Substitutions in a nanobody designed against a Sel1 repeat family protein

Target, a Sel1 repeat family protein from Alphaproteobacteria: MAKLEVKYIEKHLKSADAGVADDQFRAGLLYSTGEGVPQDLVTAHKWFNLAAMNGIEEARENRAEISLDMSAQEIAKAQKLAREWIMGR

Starting binder, a 123-residue nanobody (VHH): EVQLVESGGGLVQPGGSLRLSCAASGFTSSTLISIGWVRRAPGKGEELVAYIIPEIGGTWYADSVKGRFTISADISKNTAYLQMNSLRVEDTAVYYCARLRLTGLSVEGVAYWGQGTLVTVSS

This is the structural model for those sequences.
């Protein structure tokens, strides 16, 4: 595996938290695959949801895909985290 | 409908090179999100050879091909590539382009298979 550099990951996660749609999409990919960060499907779902709301249509498909490996409770938690992120901006 | 169409297979001498292509269609722009190559050698099971996650630049290679094969993607052409250098007889196989589930970057996690392209490495 070609290792993703820590500074690359930190840069894009910081940008996602600042509301940059493409980086929200990349954050979803990082957490869903576990490339460079421990896999966390709840966090991945949150980021794909936010990316889709910001116009990244591909994130909707990826959100649906990872949901197949998530419980209803995990999905509800991810939706709550996305709403809380929006409300705290 | 999702389609993955491989090309570039053929007969090559040991030490030679081939470049496989995988053209994807039927998805929105997410077809190349996690794409890889799986090979089936005669009398052997399936082996995941390489994958790429183009949007984040993540790549992976099986130990059997590390240093000899390079996976890449051109998102604008919705196409992934496998450059195979220093080919060996044991690389002889049918090579399948495969769309991998994000949560299962493995043969077990293949969501969509291409038709396969034959690579024969022989004198």
């Amino acid at each position: 595996m070609a290792k993703l550099e820590v500074k690359y990951i930190e840069k894009h996660l910081k940008s996602a938290d600042a509301g940059v749609a493409d980086d929200q999409f990349r954050a979803g990919l990082l957490y869903s695959t576990g490339e460079g960060v421990p896999q966390d499907l709840v966090t991945a779902h949150k980021w794909f949801n936010l990316a889709a709301m910001n116009g990244i249509e591909e994130a909707r498909e990826n959100r649906a895909e990872i949901s197949l490996d998530m419980s209803a409770q995990e999905i509800a938690k991810a939706q709550k985290l996305a709403r809380e992120w929006i409300m705290g901006r | 409908e999702v389609q993955l169409v491989e090309s570039g297979g053929g007969l090559v001498q040991p030490g030679g090179s081939l470049r496989l292509s995988c053209a994807a269609s039927g998805f929105t722009s997410s077809t190349l999100i996690s794409i890889g190559w799986v090979r089936r050698a005669p009398g052997k099971g399936e082996e995941l050879v390489a994958y790429i996650i183009p949007e984040i630049g993540g790549t992976w290679y099986a130990d059997s091909v590390k240093g000899r094969f390079t996976i890449s993607a051109d998102i604008s052409k919705n196409t992934a590539y496998l450059q195979m250098n220093s080919l060996r007889v044991e690389d002889t196989a049918v090579y399948y382009c495969a769309r991998l589930r994000l949560t299962g970057l493995s043969v077990e996690g293949v969501a969509y298979w291409g038709q396969g392209t034959l690579v024969t490495v022989s004198s």

The site was largely helical, with hydrophobic target residues (F25, L29, L30, L41, F48, I66) lying among acidic ones (E35, E58, E61, E65, D69). The binder's CDR1 loop faced target E58 and E61, CDR2 covered the region from R26 to E35 and the target's N-terminus, and CDR3 reached F48, E65 and D69. Numbering is sequential along each chain and follows no antibody scheme.

All structures and binding effects were predicted computationally, and none was measured. Each variant was made from and compared with the template, the best design up to that point, which was initially the starting binder.

Substituting S to Y at position 30 (CDR1) and E to Y at position 55 (CDR2) left the rank about the same. Binder Y30 rested against target F25 and E58 instead of hydrogen bonding to E61, while binder Y55 exchanged a salt bridge with target R26 for a hydrogen bond to D22. These trades may have balanced, and neither substitution was kept.

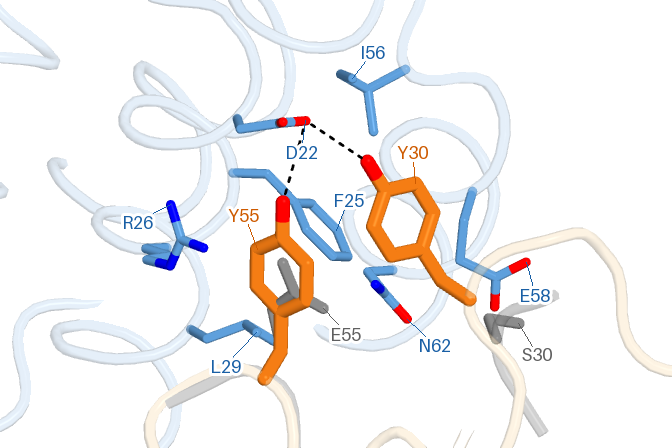
S to Y at position 30 and E to Y at position 55 near target D22, F25, R26 and E58, with old side chains gray, new ones orange and target residues blue. Throughout, dashed lines are the polar contacts of just the one model drawn; a bond that most other predictions lack is treated as absent in the text.

I to M at position 56 (CDR2) caused a large predicted loss and was discarded. Methionine retained the backbone hydrogen bond to target Y8 and the packing against L29 and L30, but left R26 and E35 and reached L4. Branched isoleucine may have fitted this surface more snugly than a flexible chain.

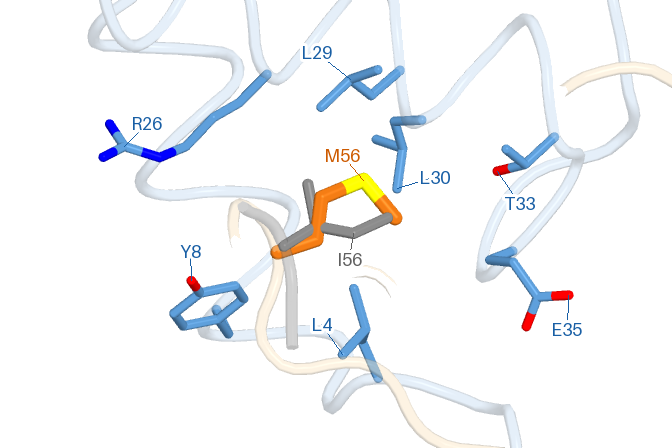
I to M at position 56, with target L4, Y8, L29 and L30.

A variant with I to L at position 33 (CDR1) and E to D at position 55 ranked lower and was dropped. Binder residue 33 shifted from target F25 to L29, and the shorter aspartate lacked the salt bridge to target R26. Binder T59 also lost its backbone bond to target A2. Either substitution could have been responsible.

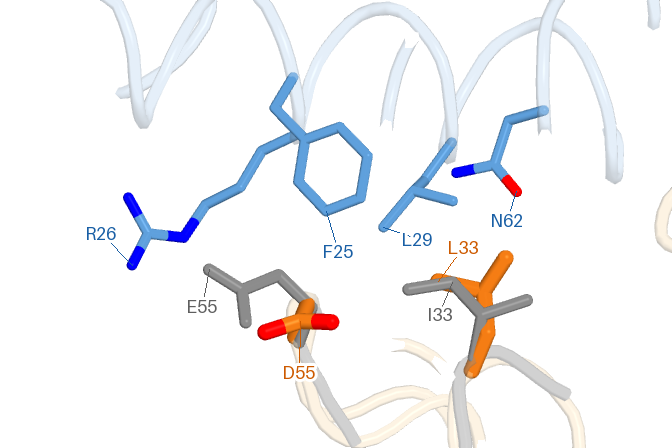
I to L at position 33 and E to D at position 55, with target F25, R26 and L29.

Combining T to V at position 59 (CDR2) with R to K at position 101 (CDR3) gave a far poorer predicted binder, which could not be placed reliably on the target. In the template, binder T59 bonded backbone to backbone with target A2, and binder R101 formed a salt bridge with target D69. Lysine preserves charge but lacks arginine's broad hydrogen-bonding group, a possible cause that the pair did not isolate.

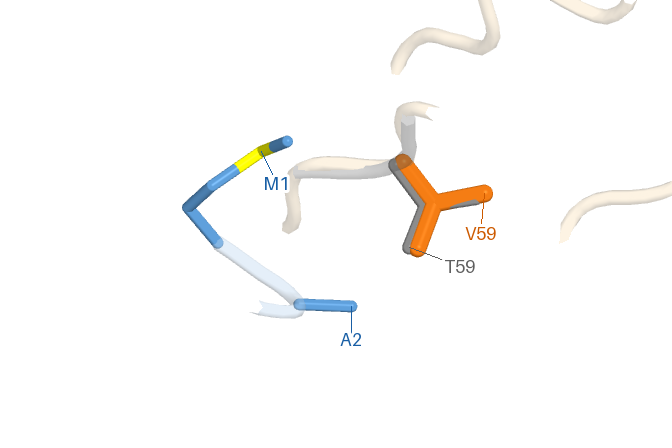
T to V at position 59, overlaid on the template's pose beside target M1 and A2.

R to E at position 99 and R to Y at position 101, both in CDR3, ranked far worse. The arginines had paired with target E65 and D69, and without them no dependable binding arrangement emerged. Removing positive charges and adding an acid beside this acidic helix probably turned attraction into repulsion. The template was unchanged.

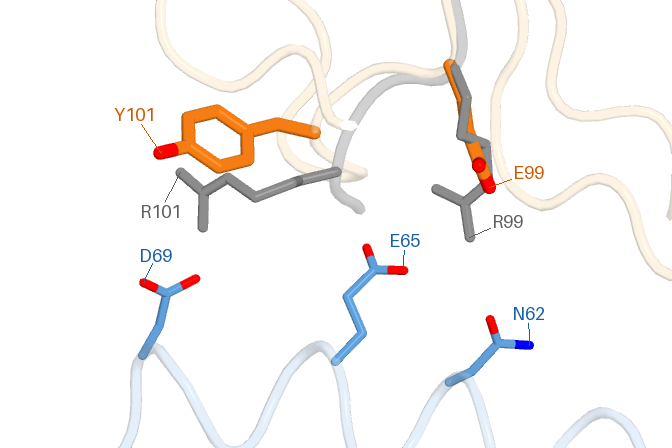
R to E at position 99 and R to Y at position 101, overlaid on the template's pose near target E65 and D69.

T to N at position 59 made little difference to the rank and was not adopted. Asparagine had no persistent target contact, and binder W60 parted from target M1. The former backbone bond to target A2 therefore appeared dispensable.

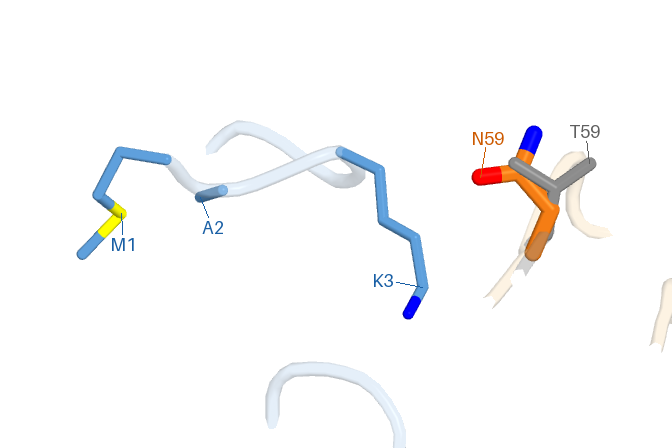
T to N at position 59, with target M1, A2 and K3.

E to A at position 55 with G to S at position 58, both in CDR2, produced a predicted gain and became the template. Alanine kept the backbone hydrogen bond to target R26 while giving up the salt bridge and packing. Glycine had only grazed target L4, whereas serine lay against target E35 and hydrogen bonded to it. The new bond, or less negative charge near an acidic target, could explain the result.

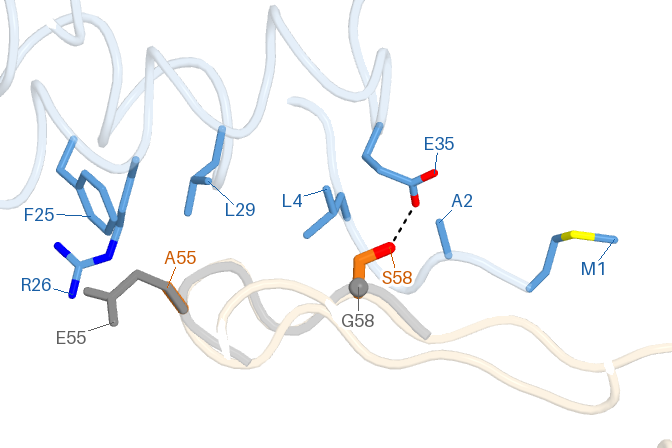
E to A at position 55 and G to S at position 58, with target L4, R26 and E35.

I to K at position 53 (CDR2) and T to E at position 103 (CDR3) ranked far lower, leaving the binding geometry uncertain, and were rejected. Isoleucine had contacted target T33 and E35, while threonine had sat against target L41 and I66 and hydrogen bonded to D69. Both substitutions put charge into packed positions, and target D69 would be expected to repel glutamate.

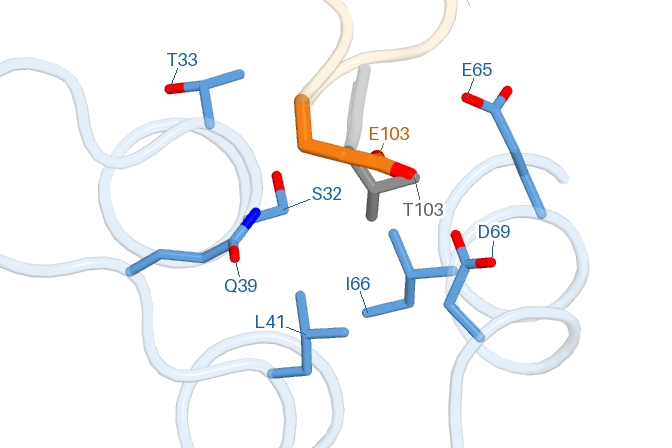
T to E at position 103, overlaid on the template's pose near target L41, I66 and D69.

With I to W at position 33 and A to W at position 55, the nanobody was a poorer predicted binder, so the template stood. Binder residue 33 moved from target F25 and L29 to the polar E61 and N62, and binder W55 spread across target D22, F25, R26 and L29. Despite the added contact, the bulky rings may have crowded the interface or shielded polar groups from water.

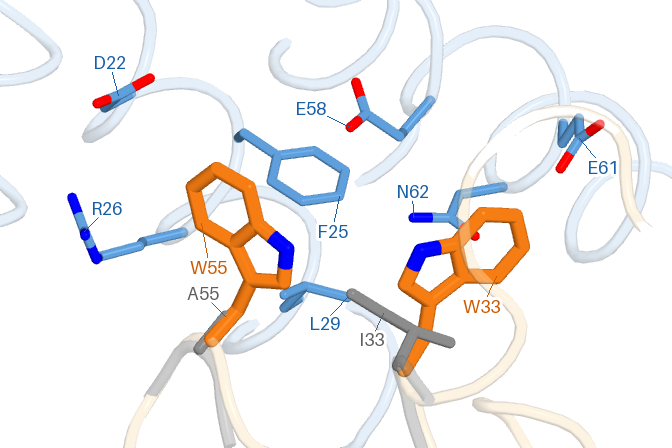
I to W at position 33 and A to W at position 55, with target F25, R26, E61 and N62.

I to F at position 56 together with L to D at position 102 (CDR3) brought a large predicted loss, with no trustworthy model of the complex, and was discarded. Leucine had nestled among target L29, S32, T33, F48, N62 and I66, a largely hydrophobic pocket where burying aspartate would probably be costly. Phenylalanine may also have fitted poorly in isoleucine's place against target L29 and L30.

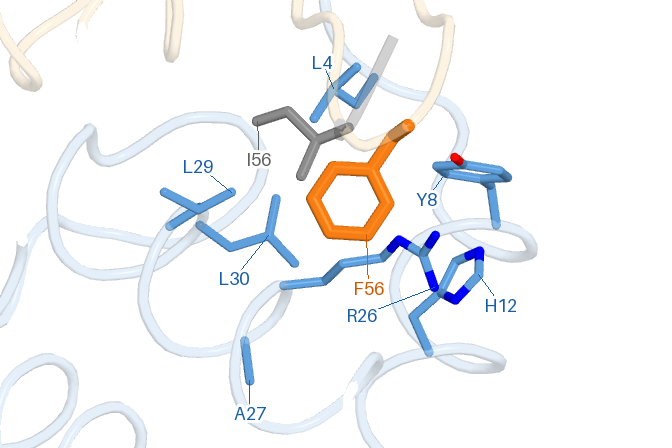
I to F at position 56, with target Y8, R26, L29 and L30.

L to V at position 105 (CDR3) ranked worse, and leucine was retained. The shorter valine no longer held contact with target T33, and binder L102 lost contact with target S32. Binder T103 gained a backbone hydrogen bond to target Q39, which apparently did not compensate.

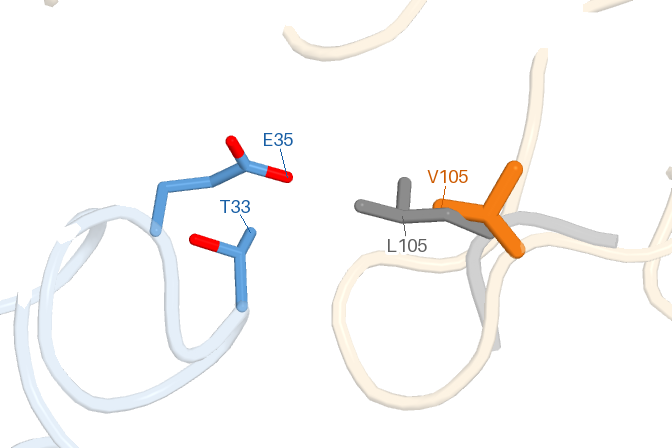
L to V at position 105, with target T33 and E35.

T to L at position 59 was roughly neutral and was not carried forward. Leucine only brushed target M1 and A2, again suggesting that the backbone bond to A2 contributed little.

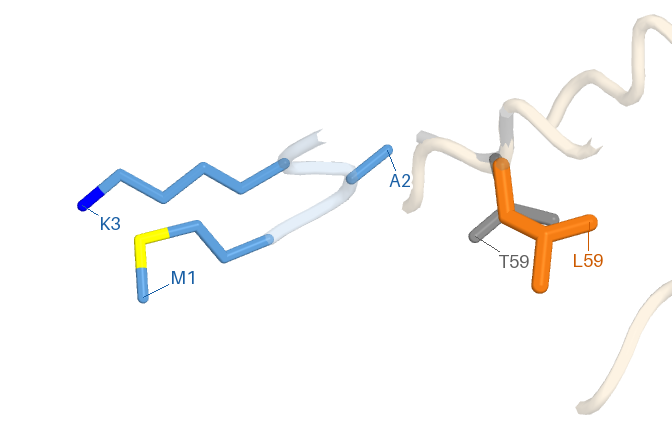
T to L at position 59, with target M1, A2 and K3.

G to E at position 57 (CDR2) and G to L at position 104 (CDR3) yielded a better predicted binder, which became the template. Glutamate settled against target Y8, where glycine had merely skimmed L4. Position 104 made no lasting target contact before or after, although binder L102 shifted some packing from target S32 to E65 and binder T103 gained a backbone bond to target Q39. Replacing glycines may have stiffened the loops, but the two effects were not separated.

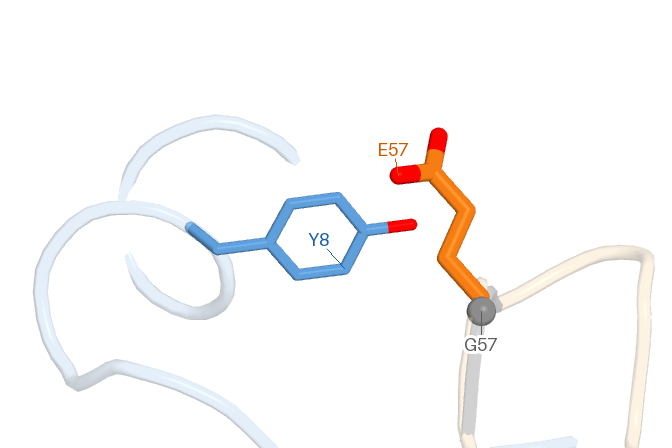
G to E at position 57, with target Y8.

After T to H at position 28 (CDR1), the rank held about level and the template was kept. Histidine lost threonine's hydrogen bond to target E61 and scarcely reached that residue, while binder E57 left target Y8. Neither contact seemed essential.

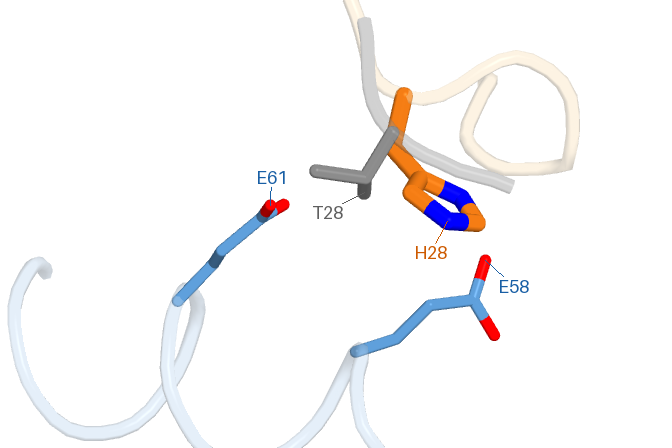
T to H at position 28, with target E58 and E61.

I to F at position 33 plus S to Y at position 58 ranked far worse and was set aside. Phenylalanine pressed against target F25, E58 and N62, where isoleucine had made only light contact, and tyrosine preserved the hydrogen bond to target E35. However, binder I53 and I56 lost target E35, and binder E57 lost target Y8. The rings may have displaced CDR2, though the contacts did not fully explain so large a drop.

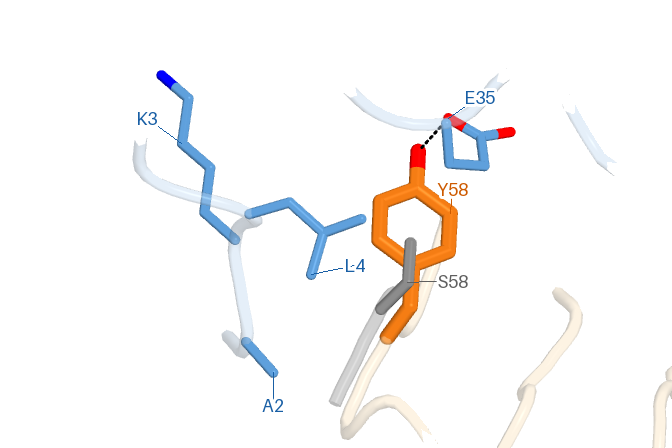
S to Y at position 58, with target L4 and E35.

A to R at position 55 with E to G at position 57 gave no clear predicted change, and neither was adopted. Arginine added packing against target F25 and L29 and kept the backbone bond to R26, while glycine gave up target Y8. Either the effects cancelled or binder E57 mattered little once L104 was present.

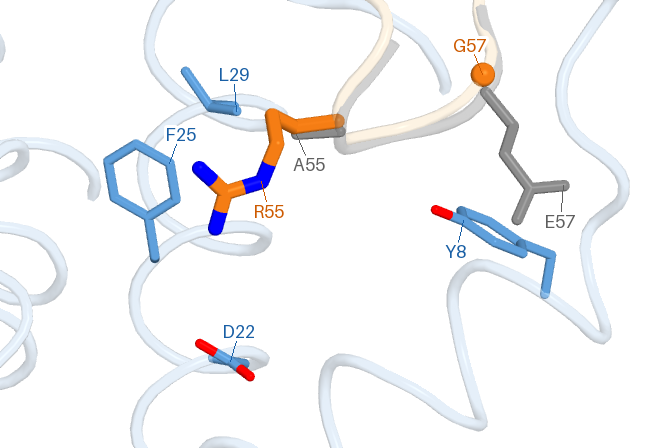
A to R at position 55 and E to G at position 57, with target Y8, F25 and L29.

I to T at position 33 ranked higher and became the template. Isoleucine had been only loosely in touch with target F25, L29 and N62, whereas threonine hydrogen bonded to target E58 and N62. Binder S29 and S30 gained backbone bonds to target E61, although binder I53 and I56 lost some packing. A small hydroxyl-bearing side chain probably suited this polar edge and let CDR1 sit closer.

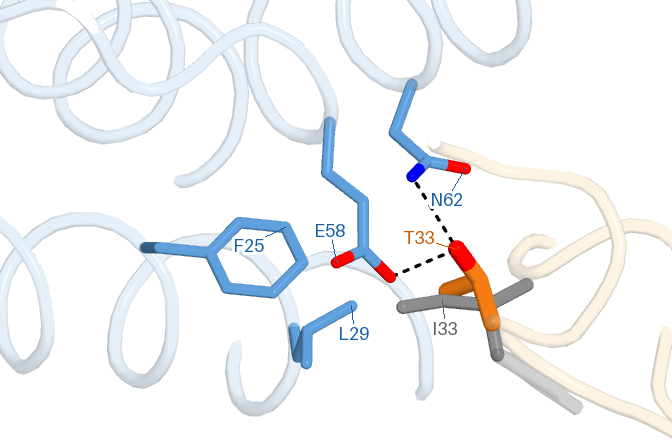
I to T at position 33, with target F25, L29, E58 and N62.

This variant was the best overall. It carried binder T33, A55, E57, S58 and L104, ranked far better than the start and had a confidently predicted interface.

Final design: EVQLVESGGGLVQPGGSLRLSCAASGFTSSTLTSIGWVRRAPGKGEELVAYIIPAIESTWYADSVKGRFTISADISKNTAYLQMNSLRVEDTAVYYCARLRLTLLSVEGVAYWGQGTLVTVSS

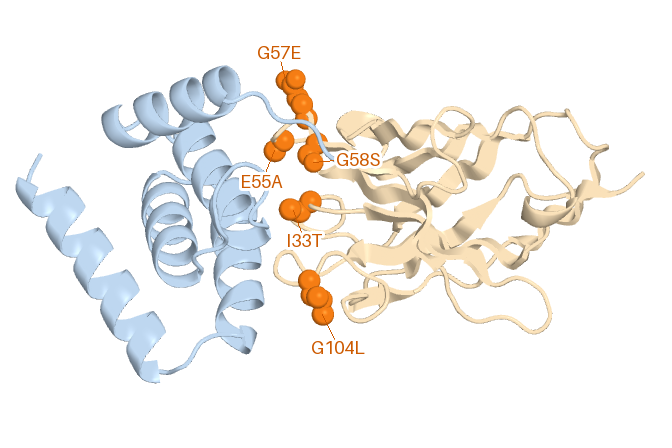
The final complex, with the target pale blue, the binder pale orange and side chains that differ from the start as orange spheres.

The predictions favored a hydrophobic center bordered by complementary polar groups. Binder L102 filled the pocket around target F48, branched binder I56 covered target L29 and L30, and binder L105 was long enough to reach target T33. Binder R99, R101 and T103 met target E65 and D69. Small hydroxyl residues suited position 33, facing target E58 and N62, and apparently position 58, facing target E35. Of these preferences, only those at 33, 56 and 105 were isolated by single substitutions.

Binder positions 28 and 59 tolerated some change, and position 55 kept its backbone bond with varied side chains. The predictions disfavored methionine at 56 and valine at 105. On the weaker evidence of paired substitutions, they also favored keeping the CDR3 arginines and avoiding acids at 99, 102 and 103, lysine at 53, and aromatic rings at 33, 56 and 58.